Mutating a minibinder against a swarming motility protein

The target was the swarming motility protein from Pseudomonadota, or possibly one domain of it: MNVHLFYSGCFSQWHKSDFSDNGLIFNCAEQYMMYSKALLFSDKSSASDILLAQHPRTQKMIGRKIKNFDEQIWLFFRGSIVFSANYAKFSQSDDLKSMLLNTGSSIIAEASPSDKIWGIGLAESDQLALNPKNWKGMNLLGIALMQVRASLRGENIELNKP

The starting binder had this sequence: MSRKELIEKNKKQVEKLKEKVKKKNKNASPEKQEKVKKKFKIGEKHIKMHEEKIKSIKDLKVLEAHLNLALIGLEQLLFS

Here is the predicted structure of the unmutated complex.
């Protein structure tokens, strides 16, 4: 089983990528994720500010201060939200879709030494990162990306009907 | 696999996860067991909220992905 490690680039939540959902345009997956988080907690002011924020760092900072935040609700829904963000991102760009599909059947993993929720808690240069048994994080972003990959393969098959 | 079959598969996975958590905490302190019971109640509420949010999803592969990720979210809640 091959492992595709990433830390930056097209699989990053901060990668600049314009995509639409429900009549809104997002400039990266982080913006979608933070917008959805704000709506989950009925914080319309933060949702509006996030859509106006051009840089992912600002979008993340607003997301950290969302009103009425409940960690147990967020912990439950965050995976589905990140899936929705990345599904829109990778389905709406032929280049990004190709990059994701070209990972084949490999395990996709975010090699972040400091992120044990979205990443594996190991650096990309760490030899231990190539074996999932050594991972120190959940790799929730990698899991979401692999789910997007599987979904797009079904969509691609239907679009290529003779 | 039909929409009904995907949802039923997910319900079975949820029940298996609940049994795993109950078994792991069988000998836990009364305080720990009470915290686990509260998490079960919270988890059930969130599953119902999630079911409402995914009603509009037509693509079964997309639906399956959401169900898989909700199961992961439930596991994170119950084992936290």
């Amino acid at each position: 089983m091959n492992v595709h490690l990433f830390y930056s680039g097209c699989f990053s939540q901060w990668h600049k990528s314009d995509f639409s959902d429900n009549g809104l345009i997002f400039n990266c997956a982080e913006q979608y994720m933070m917008y959805s988080k704000a709506l989950l907690f009925s914080d319309k002011s933060s949702a509006s500010d996030i859509l106006l924020a051009q840089h992912p760092r600002t979008q993340k900072m607003i997301g950290r201060k969302i009103k009425n935040f409940d960690e147990q609700i967020w912990l439950f829904f965050r995976g589905s939200i990140v899936f929705s963000a990345n599904y829109a991102k990778f389905s709406q760009s032929d280049d990004l879709k190709s990059m994701l599909l070209n990972t084949g059947s490999s395990i996709i993993a975010e090699a972040s030494p400091s992120d044990k929720i979205w990443g594996i808690g190991l650096a990309e240069s760490d030899q231990l990162a190539l074996n999932p048994k050594n991972w120190k994080g959940m790799n929730l972003l990698g899991i979401a990306l692999m789910q997007v990959r599987a979904s797009l393969r079904g969509e691609n098959i239907e679009l290529n009907k003779p | 696999m039909s929409r009904k079959e995907l949802i039923e598969k997910n319900k079975k996975q949820v029940e298996k996860l609940k049994e795993k958590v109950k078994k792991k905490n069988k000998n836990a302190s009364p305080e720990k067991q009470e915290k686990v019971k509260k998490k079960f109640k919270i988890g059930e509420k969130h599953i119902k909220m999630h079911e409402e949010k995914i009603k509009s999803i037509k693509d079964l592969k997309v639906l399956e992905a959401h169900l898989n990720l909700a199961l992961i979210g439930l596991e994170q809640l119950l084992f936290s």

All structures and outcomes here were computed rather than measured, so every statement about binding is a prediction.

The first step changed glutamine 76, in the binder's third helix, to threonine. The glutamine lay against Leu75 and Met138 of the target and formed a hydrogen bond with its Arg78. The variant ranked far worse than the starting design and was dropped. It could not be placed reliably on the target. Threonine is shorter and branches close to the backbone, so it may have lacked the reach of glutamine while also suiting the helix less well.

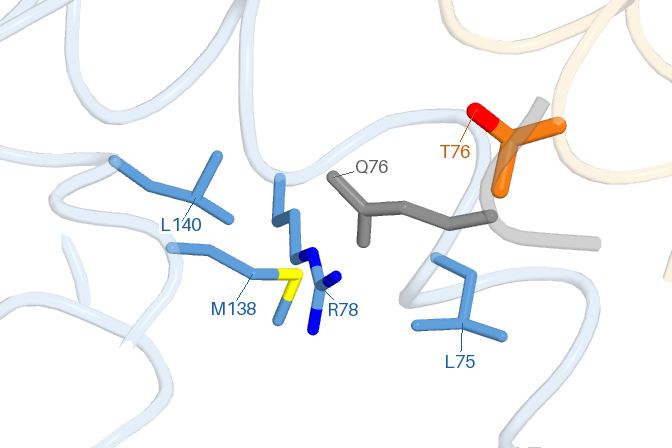
Glutamine 76 (gray) to threonine (orange), with target residues Leu75, Arg78, Met138 and Leu140 in blue. Each close-up shows one of several predicted models, with close polar atoms joined by dashes; the discussion ignores those that don't recur across predictions.

Leucine 69, which rested on the target's Gly79, Ser80 and Phe83, was next mutated to histidine. The modelled interface deteriorated sharply, and leucine stayed. No dependable binding arrangement emerged. A glycine leaves room on a helix surface for a partner's side chain, and a rigid, polar ring probably filled that space less well than leucine did.

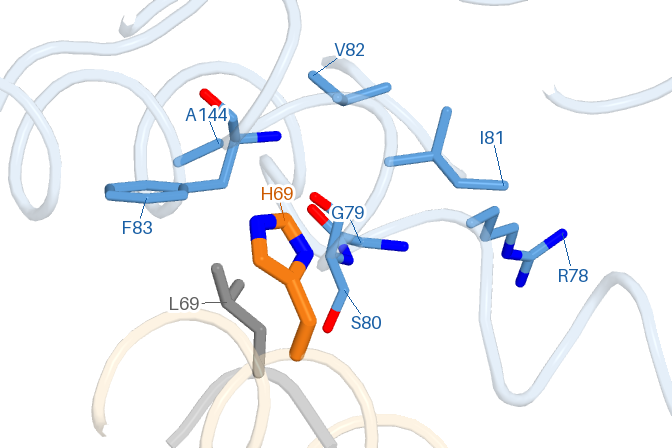
Leucine 69 to histidine, overlaid on the earlier pose, near target Gly79, Ser80 and Phe83.

Near the start of the same helix, lysine 61 became leucine. The lysine touched target Ser151 and made a backbone hydrogen bond to it. This variant was expected to be a weaker binder and was set aside. Leucine contacted Ser151 and Gly154, but the hydrogen bond disappeared and the binder shifted. Binder Lys39 and Ile42 reached target Ile73 and Phe77, respectively, and binder His66 bonded to Ser80, while binder His46 and Ile47 lost touch with Phe76. Leucine's branched bulk may have been awkward to accommodate here.

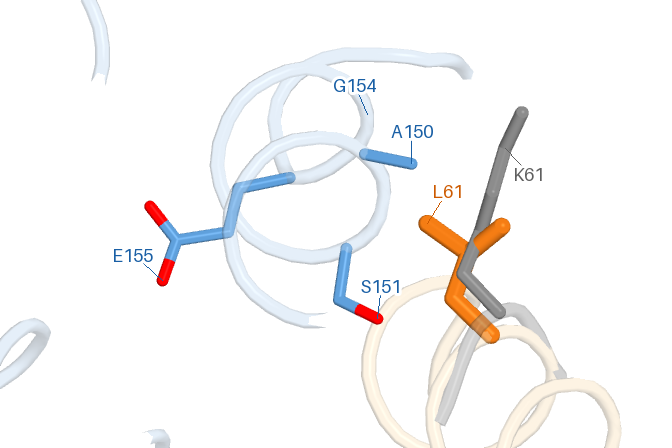
Lysine 61 to leucine, beside target Ala150, Ser151, Gly154 and Glu155.

Another step replaced leucine 77, which leaned on target Gln72, with asparagine. The result scored below the starting design and was not kept. Asparagine maintained the contact and added a hydrogen bond to the backbone of Gln72, but the neighboring binder Gln76 lost contact with target Leu75. A polar group must shed water to form such a bond, and the gain apparently did not repay the loss of nonpolar packing.

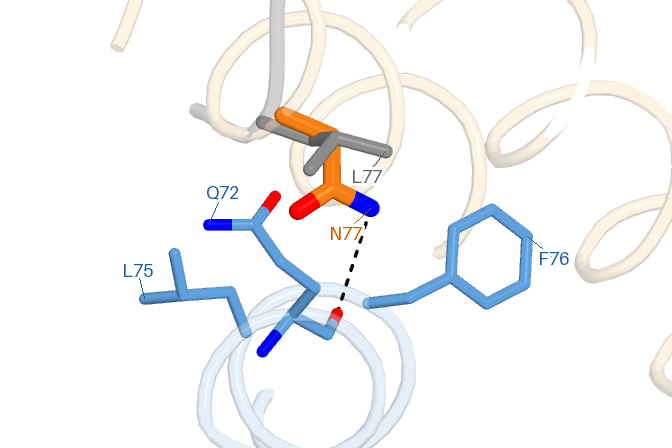
Leucine 77 to asparagine, with target Gln72, Leu75 and Phe76.

Glycine 73 of the binder, which only grazed target Leu75 and Phe76, was changed to phenylalanine. The design ranked much worse, so glycine remained. The prediction gave no trustworthy complex. Sparse contacts need not signal an empty pocket: the glycine may have allowed a close approach that a large ring obstructed.

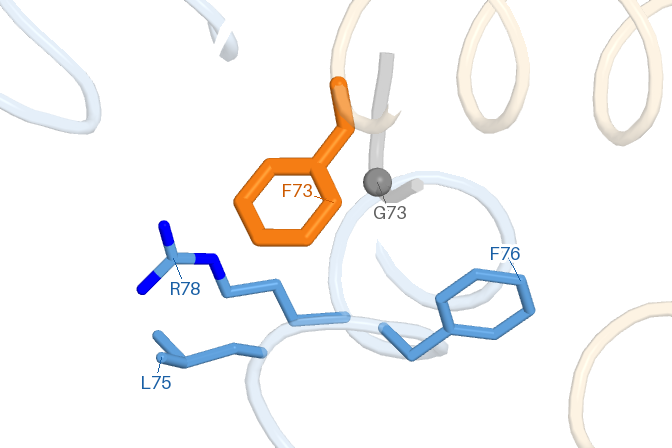
Glycine 73 to phenylalanine, near target Leu75, Phe76 and Arg78.

Alanine 65 sat against Phe83 and Gln147 of the target and was mutated to leucine. The variant was expected to be a far weaker binder and was discarded. Its position on the target was uncertain. The likely explanation was crowding, with too little room for anything much larger than a methyl group.

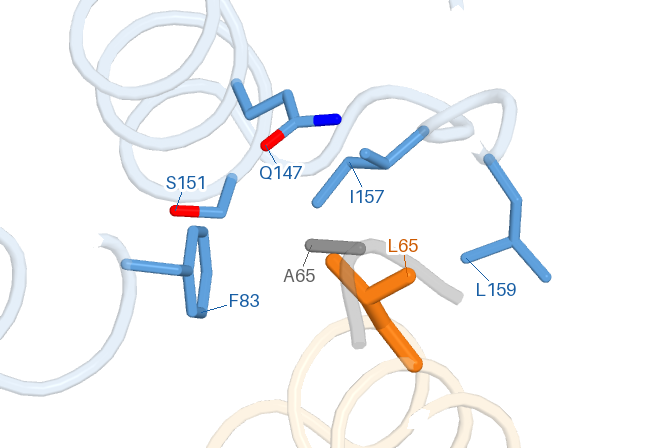
Alanine 65 to leucine, among target Phe83, Gln147, Ser151, Ile157 and Leu159.

The same alanine 65, still against target Phe83 and Gln147, was then changed to isoleucine. This design scored far below the starting one and was also dropped. Again no convincing complex formed. Moving the branch point had not helped, which suggested that side-chain volume was the obstacle.

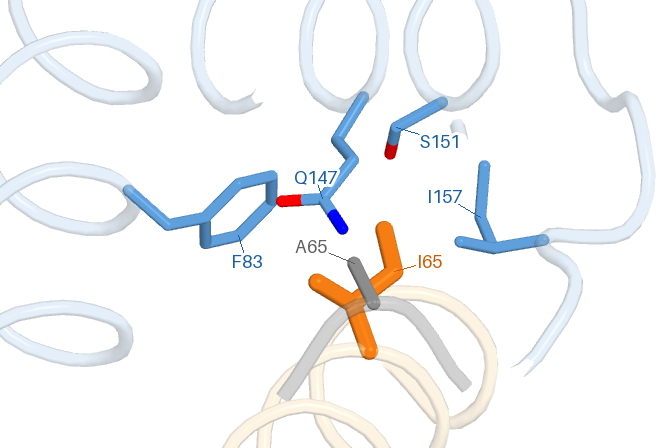
Alanine 65 to isoleucine, with target Phe83, Gln147, Ser151 and Ile157.

The following step took lysine 61, with its contact and backbone hydrogen bond to target Ser151, to alanine. The modelled interface improved greatly, and this became the best design so far. Alanine preserved both interactions, so the contacts alone did not explain the gain. Taken with the leucine result, it suggested that a small, helix-favoring residue let the backbone settle against Ser151 without having to accommodate a longer side chain.

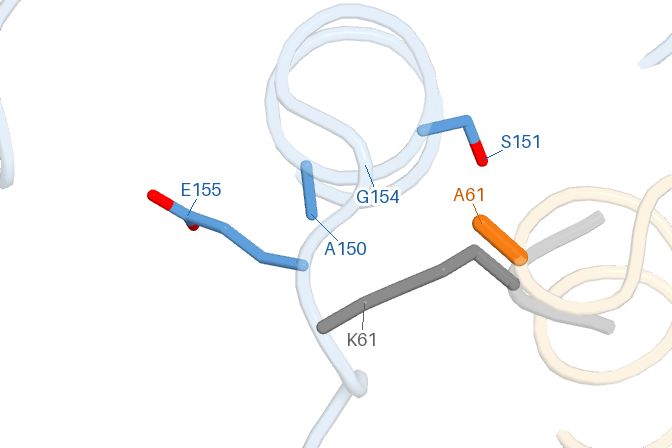
Lysine 61 to alanine, beside target Ala150, Ser151, Gly154 and Glu155.

With Ala61 in place, glutamate 64, which touched Ile157 in a target loop, was mutated to asparagine. The variant was expected to be a stronger binder, and the mutation was carried forward. Asparagine lay against target Asn156 and hydrogen-bonded to the backbone of Ile157. Binder Lys9 also gained a salt bridge to target Glu158, and binder Ala65 and Asn68 gained packing against Gln147. An amide can donate a hydrogen bond, which a charged glutamate cannot, and removing a negative charge probably suited a loop bearing Glu155 and Glu158.

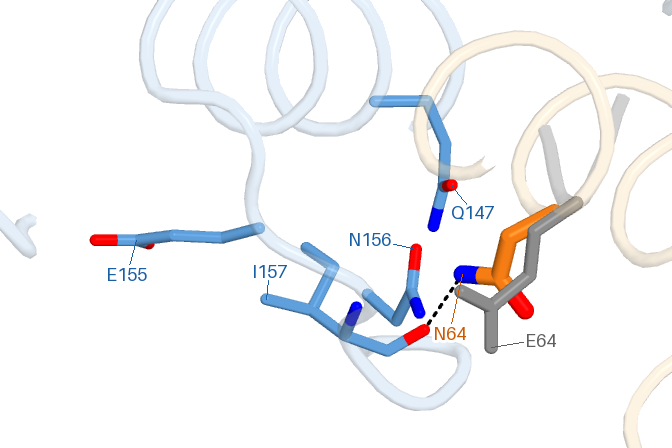
Glutamate 64 to asparagine, with target Gln147, Glu155, Asn156 and Ile157.

In the binder's second helix, histidine 46 was changed to leucine. In the best design so far, it contacted target Ile73, Phe76 and Phe77. The new design ranked better and took over, carrying Leu46 along with Ala61 and Asn64. Leucine touched the same residues. The benefit presumably came from covering this hydrophobic patch with a nonpolar side chain instead of burying histidine's polar nitrogens.

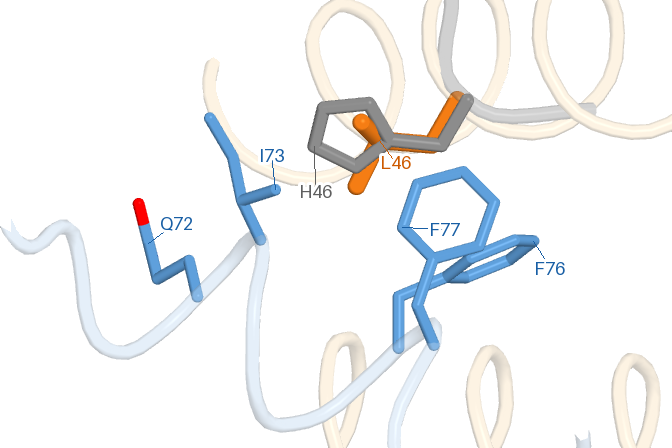
Histidine 46 to leucine, facing target Gln72, Ile73, Phe76 and Phe77.

Farther along that helix, lysine 53, which lay against target Phe77, became leucine. The variant scored about level with the best design so far, so lysine was retained. Leucine only brushed the ring. Lysine's long hydrocarbon stem can itself pack against an aromatic residue, and the shorter leucine may have lost in reach whatever it gained in hydrophobicity.

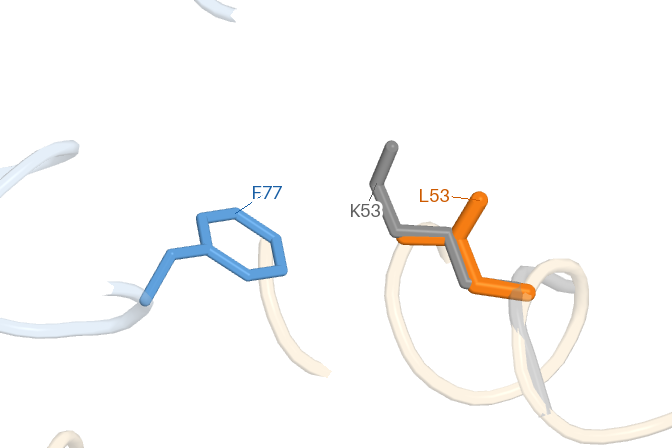
Lysine 53 to leucine, next to target Phe77.

Alanine 65, in contact with target Phe83 and Gln147, was next mutated to glycine. The modelled interface was essentially unchanged in quality, and alanine stayed. Glycine made only faint contact with Phe83, Gln147 and Ser151. Binder His66 gained a hydrogen bond to target Ser84, and binder Lys9 and Leu69 gained packing with Glu158 and Ala144, respectively. Meanwhile, binder Val62 parted from Phe83 and Ile72 from Leu140. These changes seemed to cancel, consistent with a site that mainly required a small residue.

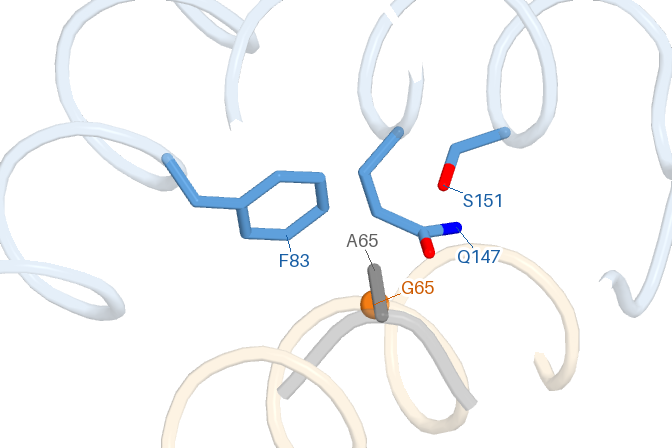
Glycine in place of alanine 65, with target Phe83, Gln147 and Ser151.

The mutation of alanine 65 to leucine was then repeated in the design carrying Leu46, Ala61 and Asn64, where the alanine still met target Phe83 and Gln147. It ranked far worse and was rejected. Once more the binder had no reliable placement. The gains elsewhere had apparently made no extra room at this position.

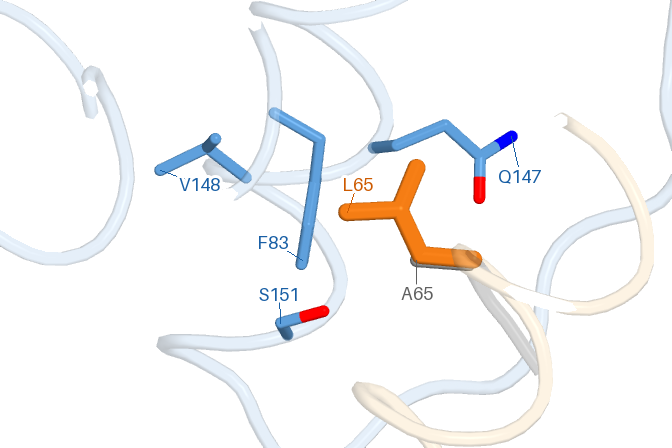
Alanine 65 to leucine, overlaid on the earlier pose, with target Phe83, Gln147, Val148 and Ser151.

Glutamine 76 of the binder, which at this stage touched target Leu75 and Met138, was changed to glutamate. The variant was expected to bind about as well as the best design so far and was not adopted. Glutamate kept those contacts and added a salt bridge to target Arg78, whose benefit may have been offset by the cost of drawing charged groups out of water. Considered alongside threonine, this suggested that length and shape mattered more here than charge.

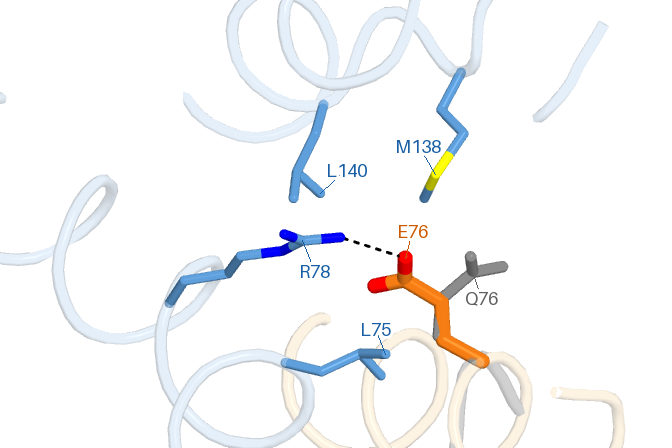
Glutamine 76 to glutamate, near target Leu75, Arg78, Met138 and Leu140.

At the binder's amino terminus, methionine 1 just skimmed target Asn156 and was replaced with histidine. The two designs ranked about equally, and methionine was kept. Histidine's contact with Asn156 was just as marginal. This end of the chain probably contributed little with either residue.

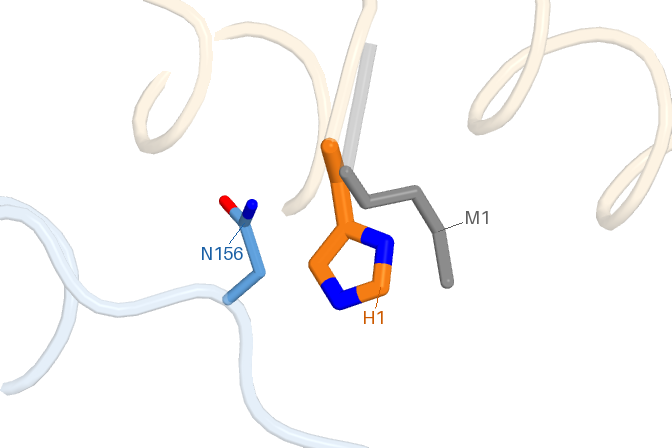
Methionine 1 to histidine, near target Asn156.

Leucine 46, resting on target Ile73, Phe76 and Phe77, was mutated to phenylalanine. The design scored about the same, so leucine remained. The ring kept those contacts and extended to target Gln72, but binder His50 lost contact with Phe76. The patch seemed to accept either nonpolar residue, with the extra bulk merely trading one contact for another.

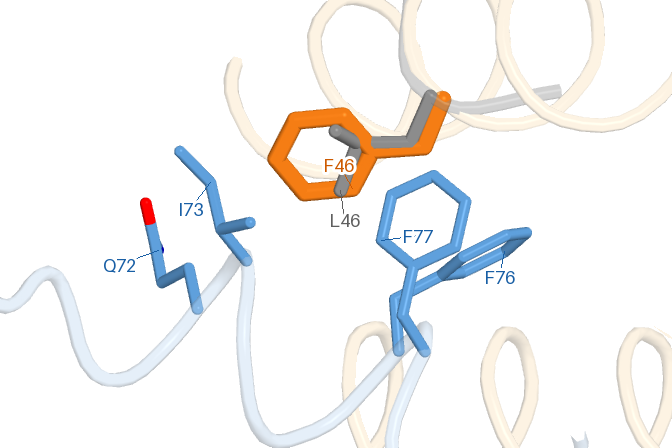
Leucine 46 to phenylalanine, facing target Gln72, Ile73, Phe76 and Phe77.

The best design overall combined histidine 46 to leucine, lysine 61 to alanine and glutamate 64 to asparagine. It ranked far better than the starting design and had a confidently predicted interface. Its sequence was: MSRKELIEKNKKQVEKLKEKVKKKNKNASPEKQEKVKKKFKIGEKLIKMHEEKIKSIKDLAVLNAHLNLALIGLEQLLFS

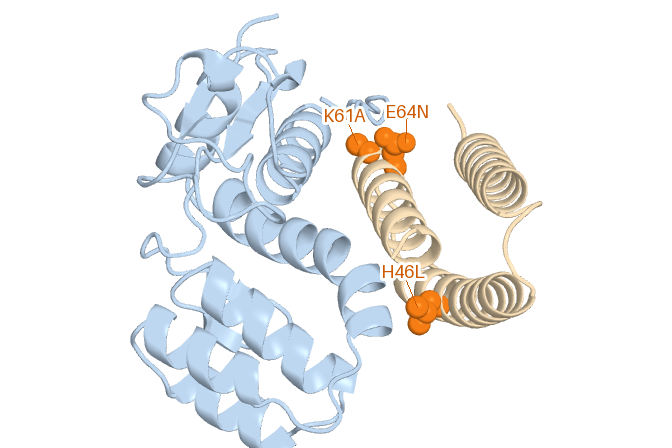
The whole final complex, with the target in pale blue, the binder in pale orange and the side chains that differ from the start as orange spheres.

For this target, the predictions favored nonpolar coverage of the patch formed by Ile73, Phe76 and Phe77. Leucine or phenylalanine served at binder position 46, supported by Ile47, Met49, His50, Lys53 and Leu74. In the binder's third helix, leucine was preferred to the polar alternative tried at both position 69, against target Gly79, Ser80 and Phe83, and position 77, against target Gln72. Binder Val62 and Ile72 added hydrophobic contacts, although neither was varied.

The predictions also favored small residues at binder positions that appeared to approach the target closely: alanine at 61, alanine or glycine at 65, and glycine at 73. Position 76 suited the longer glutamine or glutamate. Along the target's loop, the preferred design offered hydrogen bonds from Asn64 and Asn68 to the backbone of Ile157, with salt bridges from binder Lys9 to Glu158 and from binder Glu75 to Lys161. The choices to avoid, by these predictions, were bulky side chains at 61, 65 and 73, histidine at 69, threonine at 76, and giving up leucine's packing at 77 for a hydrogen bond.